# Trial by trial: a nanobody for a stress-response barrel protein

The target is a stress-response A/B barrel domain-containing protein from a Verrucomicrobiota bacterium.

Target sequence: MLAPQMHFSRTRLPIFLIFLALSLTSFNAQAANARSGQVTHVMLSWLKRPGNVDDRNVLMRGLRTLRRVRGVNDVRVGRPLPVDRSSLEQSFDLGVVGIFRDRETLEKFERDPRRRGALDAMLQPLVRRYSGYNFANE

Starting nanobody, numbered sequentially: EVQLVESGGGLVQPGGSLRLSCAASGGTFSDDFMGWFRQAPGKEREFVAAIVPVRRKTAYADSVKGRFTISADNSKNTAYLQMNSLKPEDTAVYYCAKVGLDDDGDWGQGTLVTVSS

Every structure and outcome here comes from computer prediction rather than measurement.

## Trial 1: V99T and D102K

Problem: In the binder's CDR3 loop, V99 rests on the target's A118, A121 and M122, and D102 forms a salt bridge with its R68. With V99T and D102K, would predicted binding remain the same?

Solution: No, it would fall sharply. The model finds no reliable pose, so any explanation is tentative. Threonine brings a hydroxyl to a nonpolar patch and lysine puts positive charge near an arginine; either could hurt. The starting design remains the parent sequence.

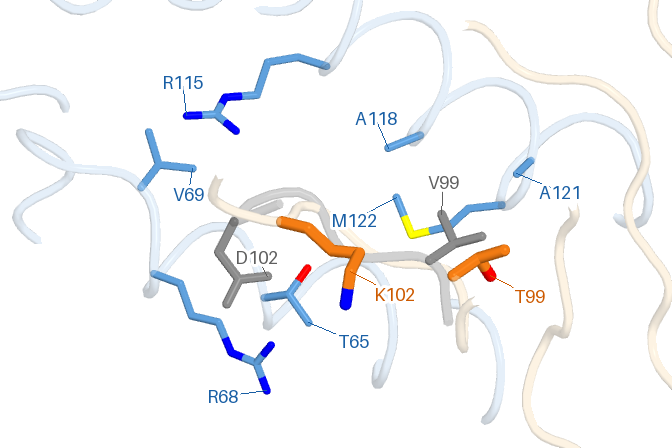
V99T and D102K near the target's R68, A118, A121 and M122, with old side chains gray, new ones orange and target residues blue. Each close-up shows one of several predicted models, with close polar atoms joined by dashes; only those that persist from model to model count as bonds in the text.

## Trial 2: R55Y and D104Y

Problem: R55 in CDR2 pairs with the target's D54 and D55 but lies near its positive R49. Binder D104 pairs with target R115. True or false: R55Y and D104Y would impair recognition?

Solution: True, recognition is predicted to suffer, and the parent sequence stays. Y55 leans on target V58 and Y104 makes a backbone hydrogen bond with target R114, which probably cannot repay the lost salt bridges.

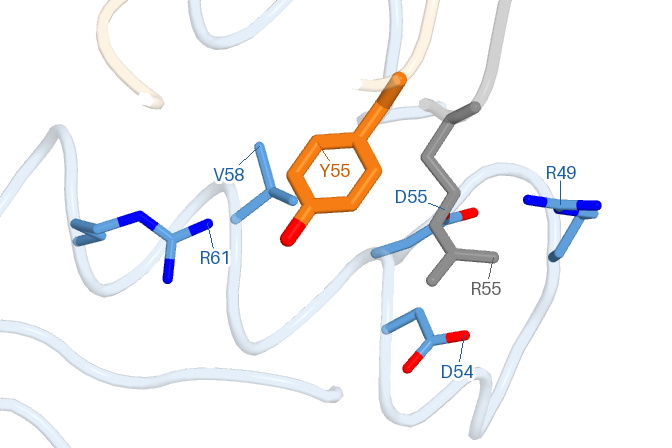
R55Y beside the target's R49, D54, D55 and V58.

## Trial 3: R55N and D103V

Problem: R55 sits among those mixed charges, while binder D103 only grazes target R114. What do R55N and D103V do to target engagement?

Solution: Engagement is predicted to strengthen, and both changes enter the parent sequence. N55 hydrogen-bonds to target D55 with no charge to repel R49. V103 lies against the target's R114 and R115, whose long side chains offer nonpolar surface, and binder D104 gains a salt bridge with R114. Either change could be responsible.

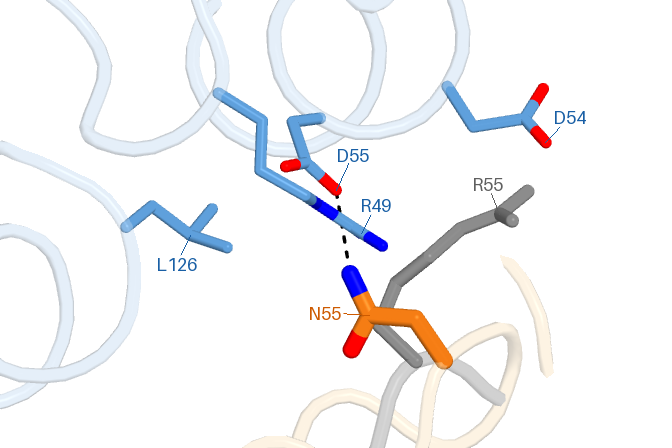
R55N among the target's R49, D54, D55 and L126.

## Trial 4: K57R and G100S

Problem: Binder K57 touches target L126, and G100 skims the target's G62, T65, A118 and M122. If we introduce K57R and G100S, should the binder improve?

Solution: Yes, improvement is expected, and both are carried forward. R57 keeps the L126 contact and hydrogen-bonds to the backbone of target P125, while S100 settles against T65. These gains seem to outweigh R57's proximity to the target's positive K48 and R49, and the loss of D102's salt bridge to R68.

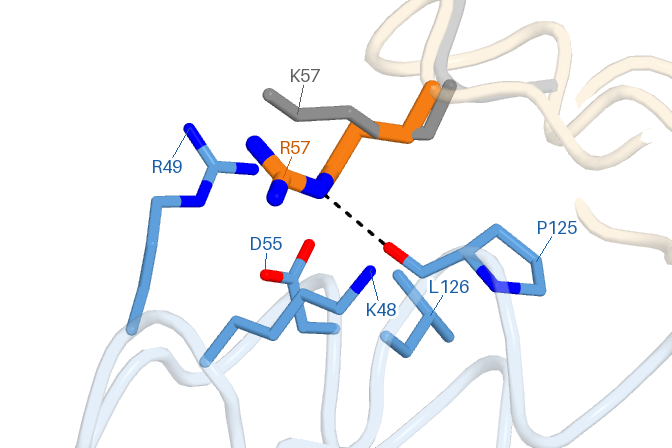
K57R near the target's K48, R49, P125 and L126.

## Trial 5: D31K and D104M

Problem: D31 in CDR1 brushes the target's V58 and R61, and binder D104 pairs with its R114. Do D31K and D104M loosen the binder's hold?

Solution: Yes, the modelled hold is reduced, so neither is kept. K31 hardly reaches R61, M104 hardly reaches R114, and binder E44 also loses a salt bridge to R114. Removing acids near these arginines is the likely cost.

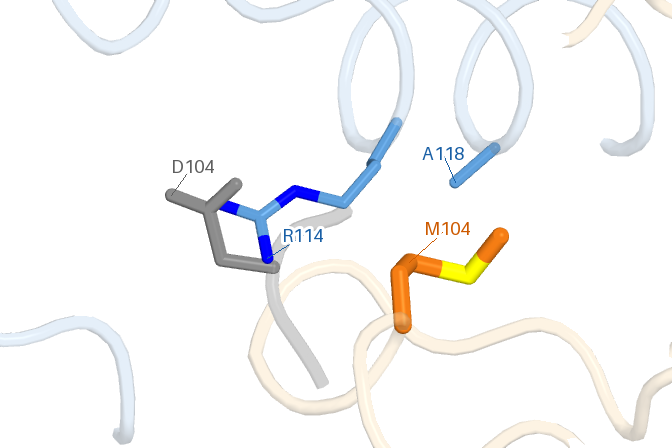
D104M near the target's R114 and A118, with the old binder overlaid on the new pose.

## Trial 6: A50E and D104A

Problem: Binder A50 sits against target A121, and D104 pairs with target R114. If A50E and D104A were the only differences from the parent sequence, would binding remain the same?

Solution: No, predicted binding drops steeply, and both are discarded. E50 presses a charge against the target's nonpolar A121 and P125, where shedding water is probably costly. A104 makes no lasting contact, and the E44 bridge to R114 disappears too.

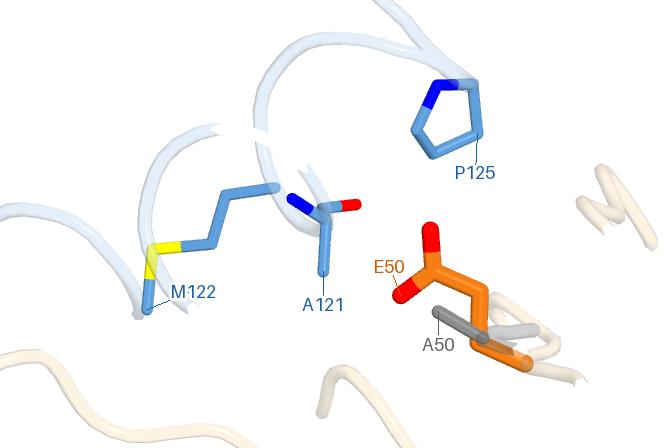
A50E against the target's A121, M122 and P125.

## Trial 7: V52L and R57V

Problem: Binder V52 touches the target's V58, P125 and L126. R57 bonds to the P125 backbone and touches L126, near K48 and R49. Is it true that V52L and R57V would impair recognition?

Solution: Not true; predicted recognition stays about steady, and the parent sequence stands. L52 touches only V58, and V57 rests on P125. Relief from charge repulsion may offset the lost packing and hydrogen bonds, including the one from binder N55.

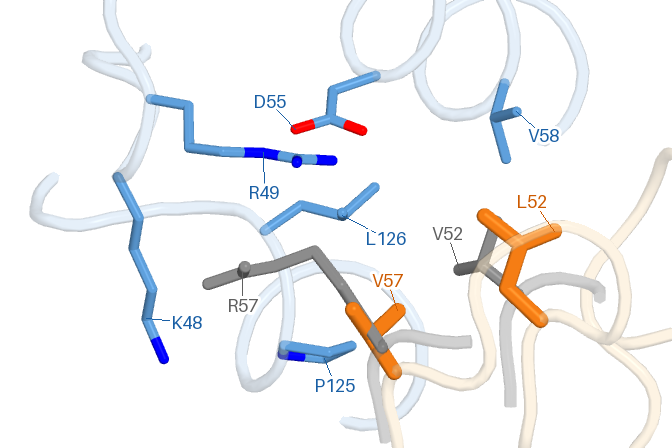
V52L and R57V near the target's K48, R49, V58, P125 and L126.

## Trial 8: N55R and D102W

Problem: Binder N55 hydrogen-bonds to target D55, and D102 lies against target R68. What consequence should N55R and D102W have for engagement?

Solution: Much weaker engagement is predicted, and neither is adopted. R55 pairs with target D54, but the pose shifts. W102 reaches the target's L66, F109, L119 and M122, which binder L101 covers in the parent sequence. The bulky ring may be disrupting an existing fit, despite its own broad contacts.

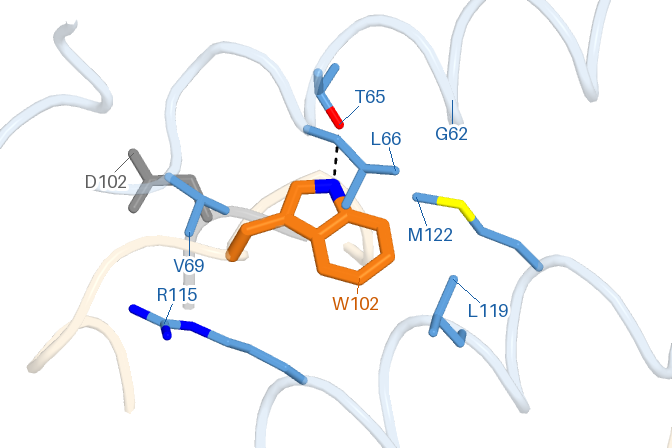
D102W among the target's T65, L66, V69, L119 and M122.

## Trial 9: S100A and D102N

Problem: Binder S100 contacts target T65, and D102 contacts target R68. Should we expect S100A and D102N to improve the binder?

Solution: No, expect a decline; the parent sequence is unchanged. A100 still touches T65, and N102 touches R68 and neighboring V69, so contacts explain little. Losing a negative charge near R68 may matter even without a salt bridge.

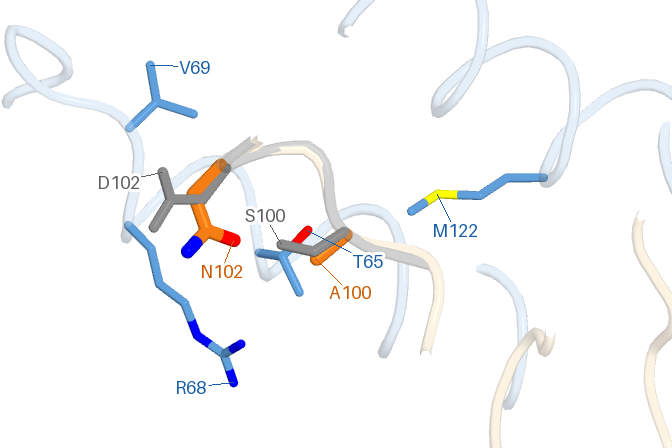
S100A and D102N beside the target's T65, R68 and V69.

## Trial 10: D31I and V99L

Problem: Binder D31 lightly meets the target's V58 and R61, while V99 covers its A118, A121 and M122. Do D31I and V99L reduce the hold?

Solution: Yes, the computed hold weakens, and both are dropped. I31 finds no stable partner, L99 loses A118, and binder E44 parts from target R114. Leucine may fit less neatly than valine, though the missing acid at 31 could also contribute.

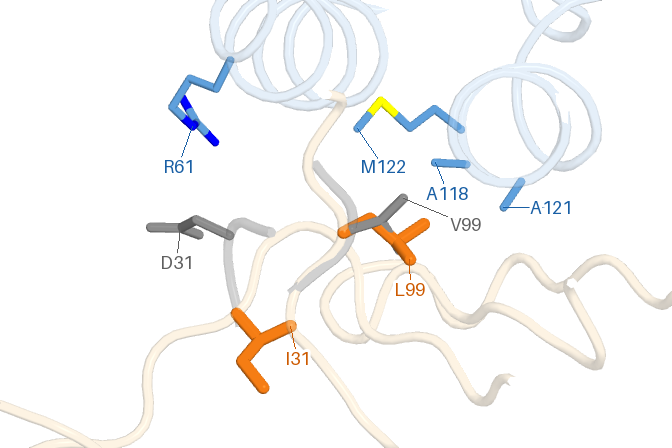
D31I and V99L with the target's R61, A118, A121 and M122.

## Trial 11: F33W and V52G

Problem: Binder F33 spans the target's V58, L59, G62, M122, P125 and L126, sharing V58, P125 and L126 with V52. Would F33W and V52G leave binding the same?

Solution: No, predicted binding falls a long way, so the parent sequence stays. W33 retains only V58, P125 and L126, and G52 has no side chain to pack with. Together they probably leave this hydrophobic patch poorly covered.

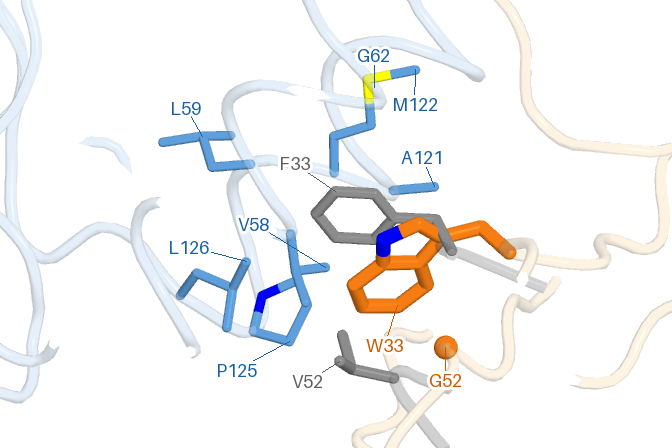
F33W and V52G facing the target's V58, M122, P125 and L126.

## Trial 12: D102S and D104Y

Problem: Binder D102 touches target R68, and D104 pairs with target R114. True or false: D102S and D104Y would impair recognition?

Solution: True, modelled recognition is impaired, and neither is retained. S102 still meets R68, but Y104 has no consistent contact and binder E44 loses R114. This again suggests that the target's arginines favor acidic neighbors.

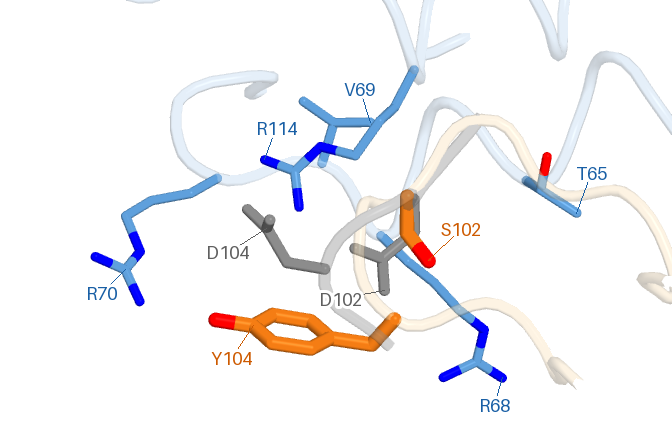
D102S and D104Y near the target's R68, V69 and R114.

## Trial 13: D31Q and F33H

Problem: Binder D31 grazes the target's V58 and R61, while F33 covers the patch around its V58 and M122. How should D31Q and F33H affect engagement?

Solution: Predicted engagement is far weaker, and both are set aside. The pose moves, and neither new residue keeps a steady contact. Histidine may be too polar for this patch, although its effect cannot be separated from that of D31Q.

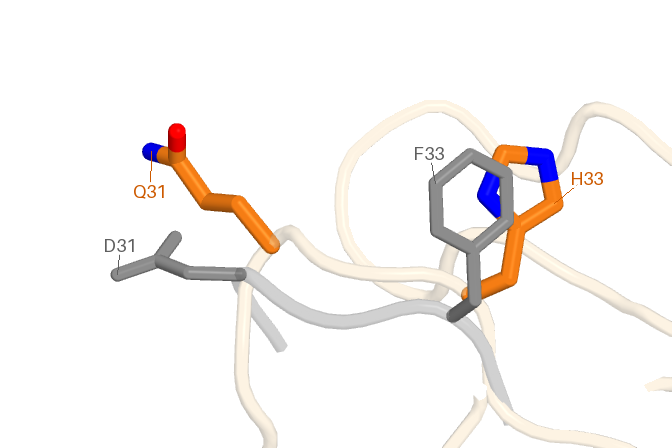
D31Q and F33H, with the old binder overlaid on the new pose and no target residue near enough to draw.

## Trial 14: D31L and F33W

Problem: Binder D31 again starts at the edge of target R61, and F33 on the hydrophobic patch. If we introduce D31L and F33W, should the binder improve?

Solution: No, a decline is expected, and the parent sequence stands. L31 makes a backbone hydrogen bond with target R61, and W33 keeps much of the patch. However, binder A50 loses target A121, and V52 loses P125 and L126, suggesting that the larger ring pushes its neighbors off the surface.

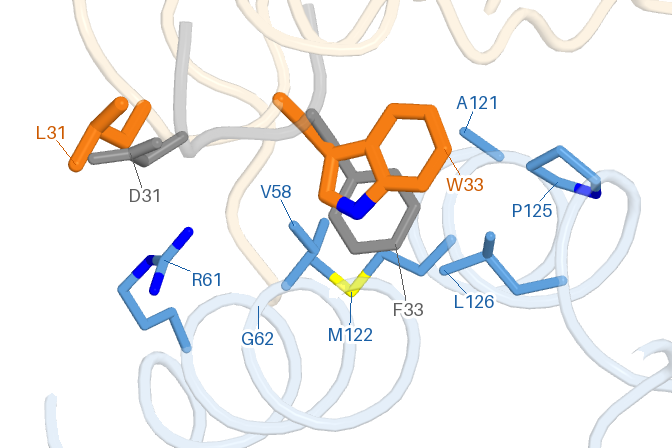
D31L and F33W near the target's V58, R61, M122, P125 and L126.

## Trial 15: N55D and D102K

Problem: Binder N55 hydrogen-bonds to target D55, and D102 rests against target R68. Do N55D and D102K loosen the hold?

Solution: Yes, the predicted hold is reduced, so neither is kept. The new aspartate faces the target's D55, and K102 lies against R68. Both put like charges together, which probably outweighs a new salt bridge from binder R57 to target D55.

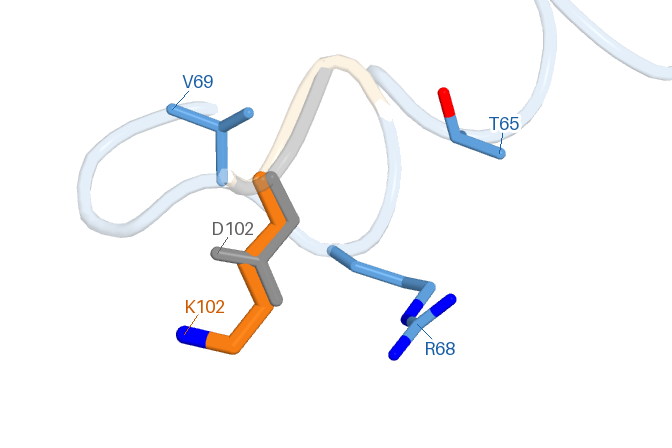
D102K beside the target's T65, R68 and V69.

## Trial 16: V99I and L101Q

Problem: Binder V99 covers the target's A118, A121 and M122. L101 nestles among its L63, L66, F109, A118, L119 and M122, with a backbone hydrogen bond to T65. With V99I and L101Q, would binding remain the same?

Solution: No, predicted binding decreases greatly, and both are discarded. I99 keeps valine's partners, whereas Q101 holds on to none of leucine's. The likelier culprit is therefore glutamine, whose polar amide is a poor match for a hydrophobic pocket.

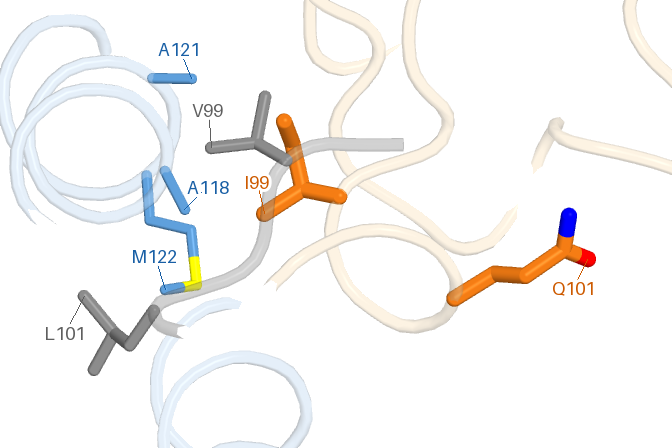
V99I and L101Q near the target's A118, A121 and M122, with the old binder overlaid on the new pose.

## Trial 17: F33I and V54K

Problem: Binder F33 spreads across the patch around target V58 and M122, while V54 only just reaches V58. Is it true that F33I and V54K would impair recognition?

Solution: Not true; recognition is predicted to improve, and both join the parent sequence. I33 touches only V58 and M122, K54 lies against the target's acidic D54, and binder D31 now packs against target R61. A compact hydrophobe may be enough at 33, and lysine may benefit from the nearby acid, but neither is tested alone.

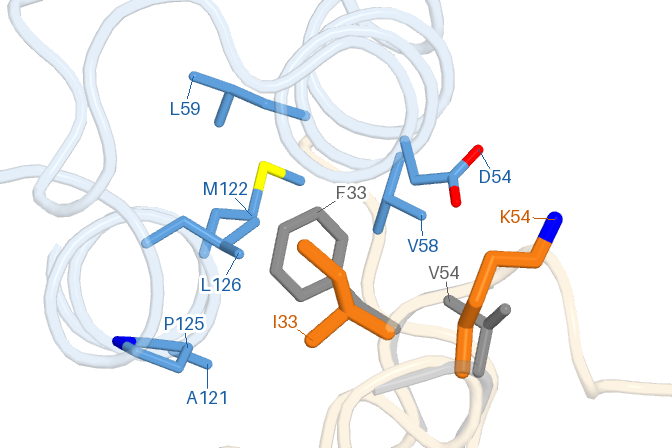
F33I and V54K near the target's D54, V58 and M122.

## Trial 18: K54L and S100K

Problem: Binder K54 contacts target D54, and S100 contacts target T65. What should K54L and S100K do to engagement?

Solution: The prediction is essentially no change, so the parent sequence stays. L54 and K100 keep the same partners. Binder D102 regains its salt bridge to target R68, while D31 loses its packing on R61. Both changed positions may be tolerant, or the effects may cancel.

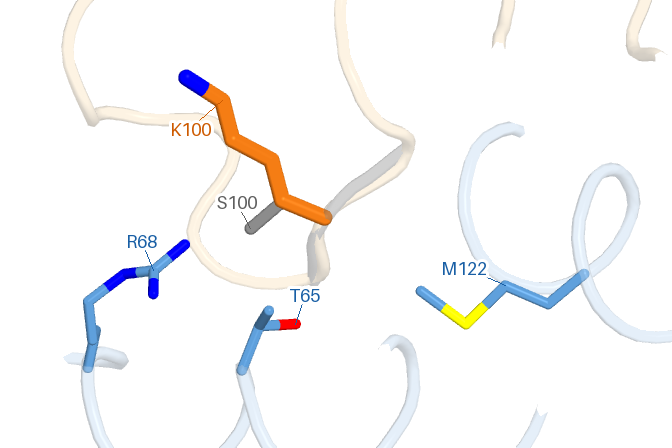
S100K near the target's T65, R68 and M122.

## What this target wants from a binder

The best design comes from trial 17. It carries F33I, V54K, R55N, K57R, G100S and D103V, and is predicted to bind far better than the start, with a confidently modelled interface.

Final sequence: EVQLVESGGGLVQPGGSLRLSCAASGGTFSDDIMGWFRQAPGKEREFVAAIVPKNRRTAYADSVKGRFTISADNSKNTAYLQMNSLKPEDTAVYYCAKVSLDVDGDWGQGTLVTVSS

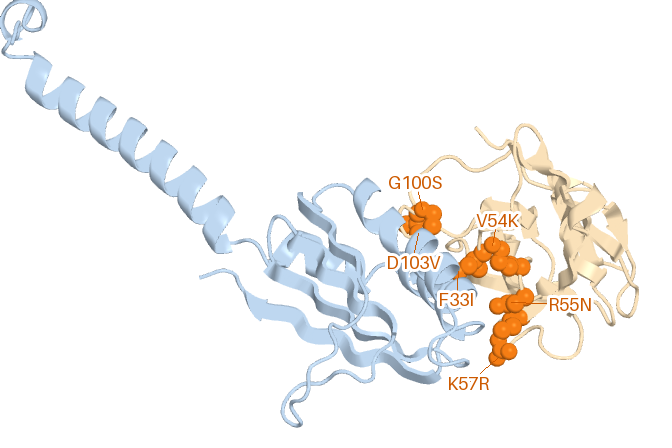
The final complex, with the target pale blue, the binder pale orange and side chains that differ from the start as orange spheres.

Because changes come in pairs, preferences at single positions are inferences. The predictions favor a hydrophobic center, with binder L101 in the pocket lined by the target's L63, L66, F109, L119 and M122. Around it, modest nonpolar side chains suit binder positions 33, 50, 52 and 99, covering the target's V58, A118, A121, M122, P125 and L126, with framework F47 alongside.

At the rim, they favor acids near the target's arginines: binder D31 and D32 by R61, D102 by R68, and E44 and D104 by R114, where V103 adds packing. Neutral N55 suits the mixed charges around target D55. Positions 54, 57 and 100 appear more forgiving.

The predictions argue against polar or charged side chains in the center, tryptophan at 33 or 102, glycine at 52, an acid at 55, and giving up the acids at 31, 102 or 104.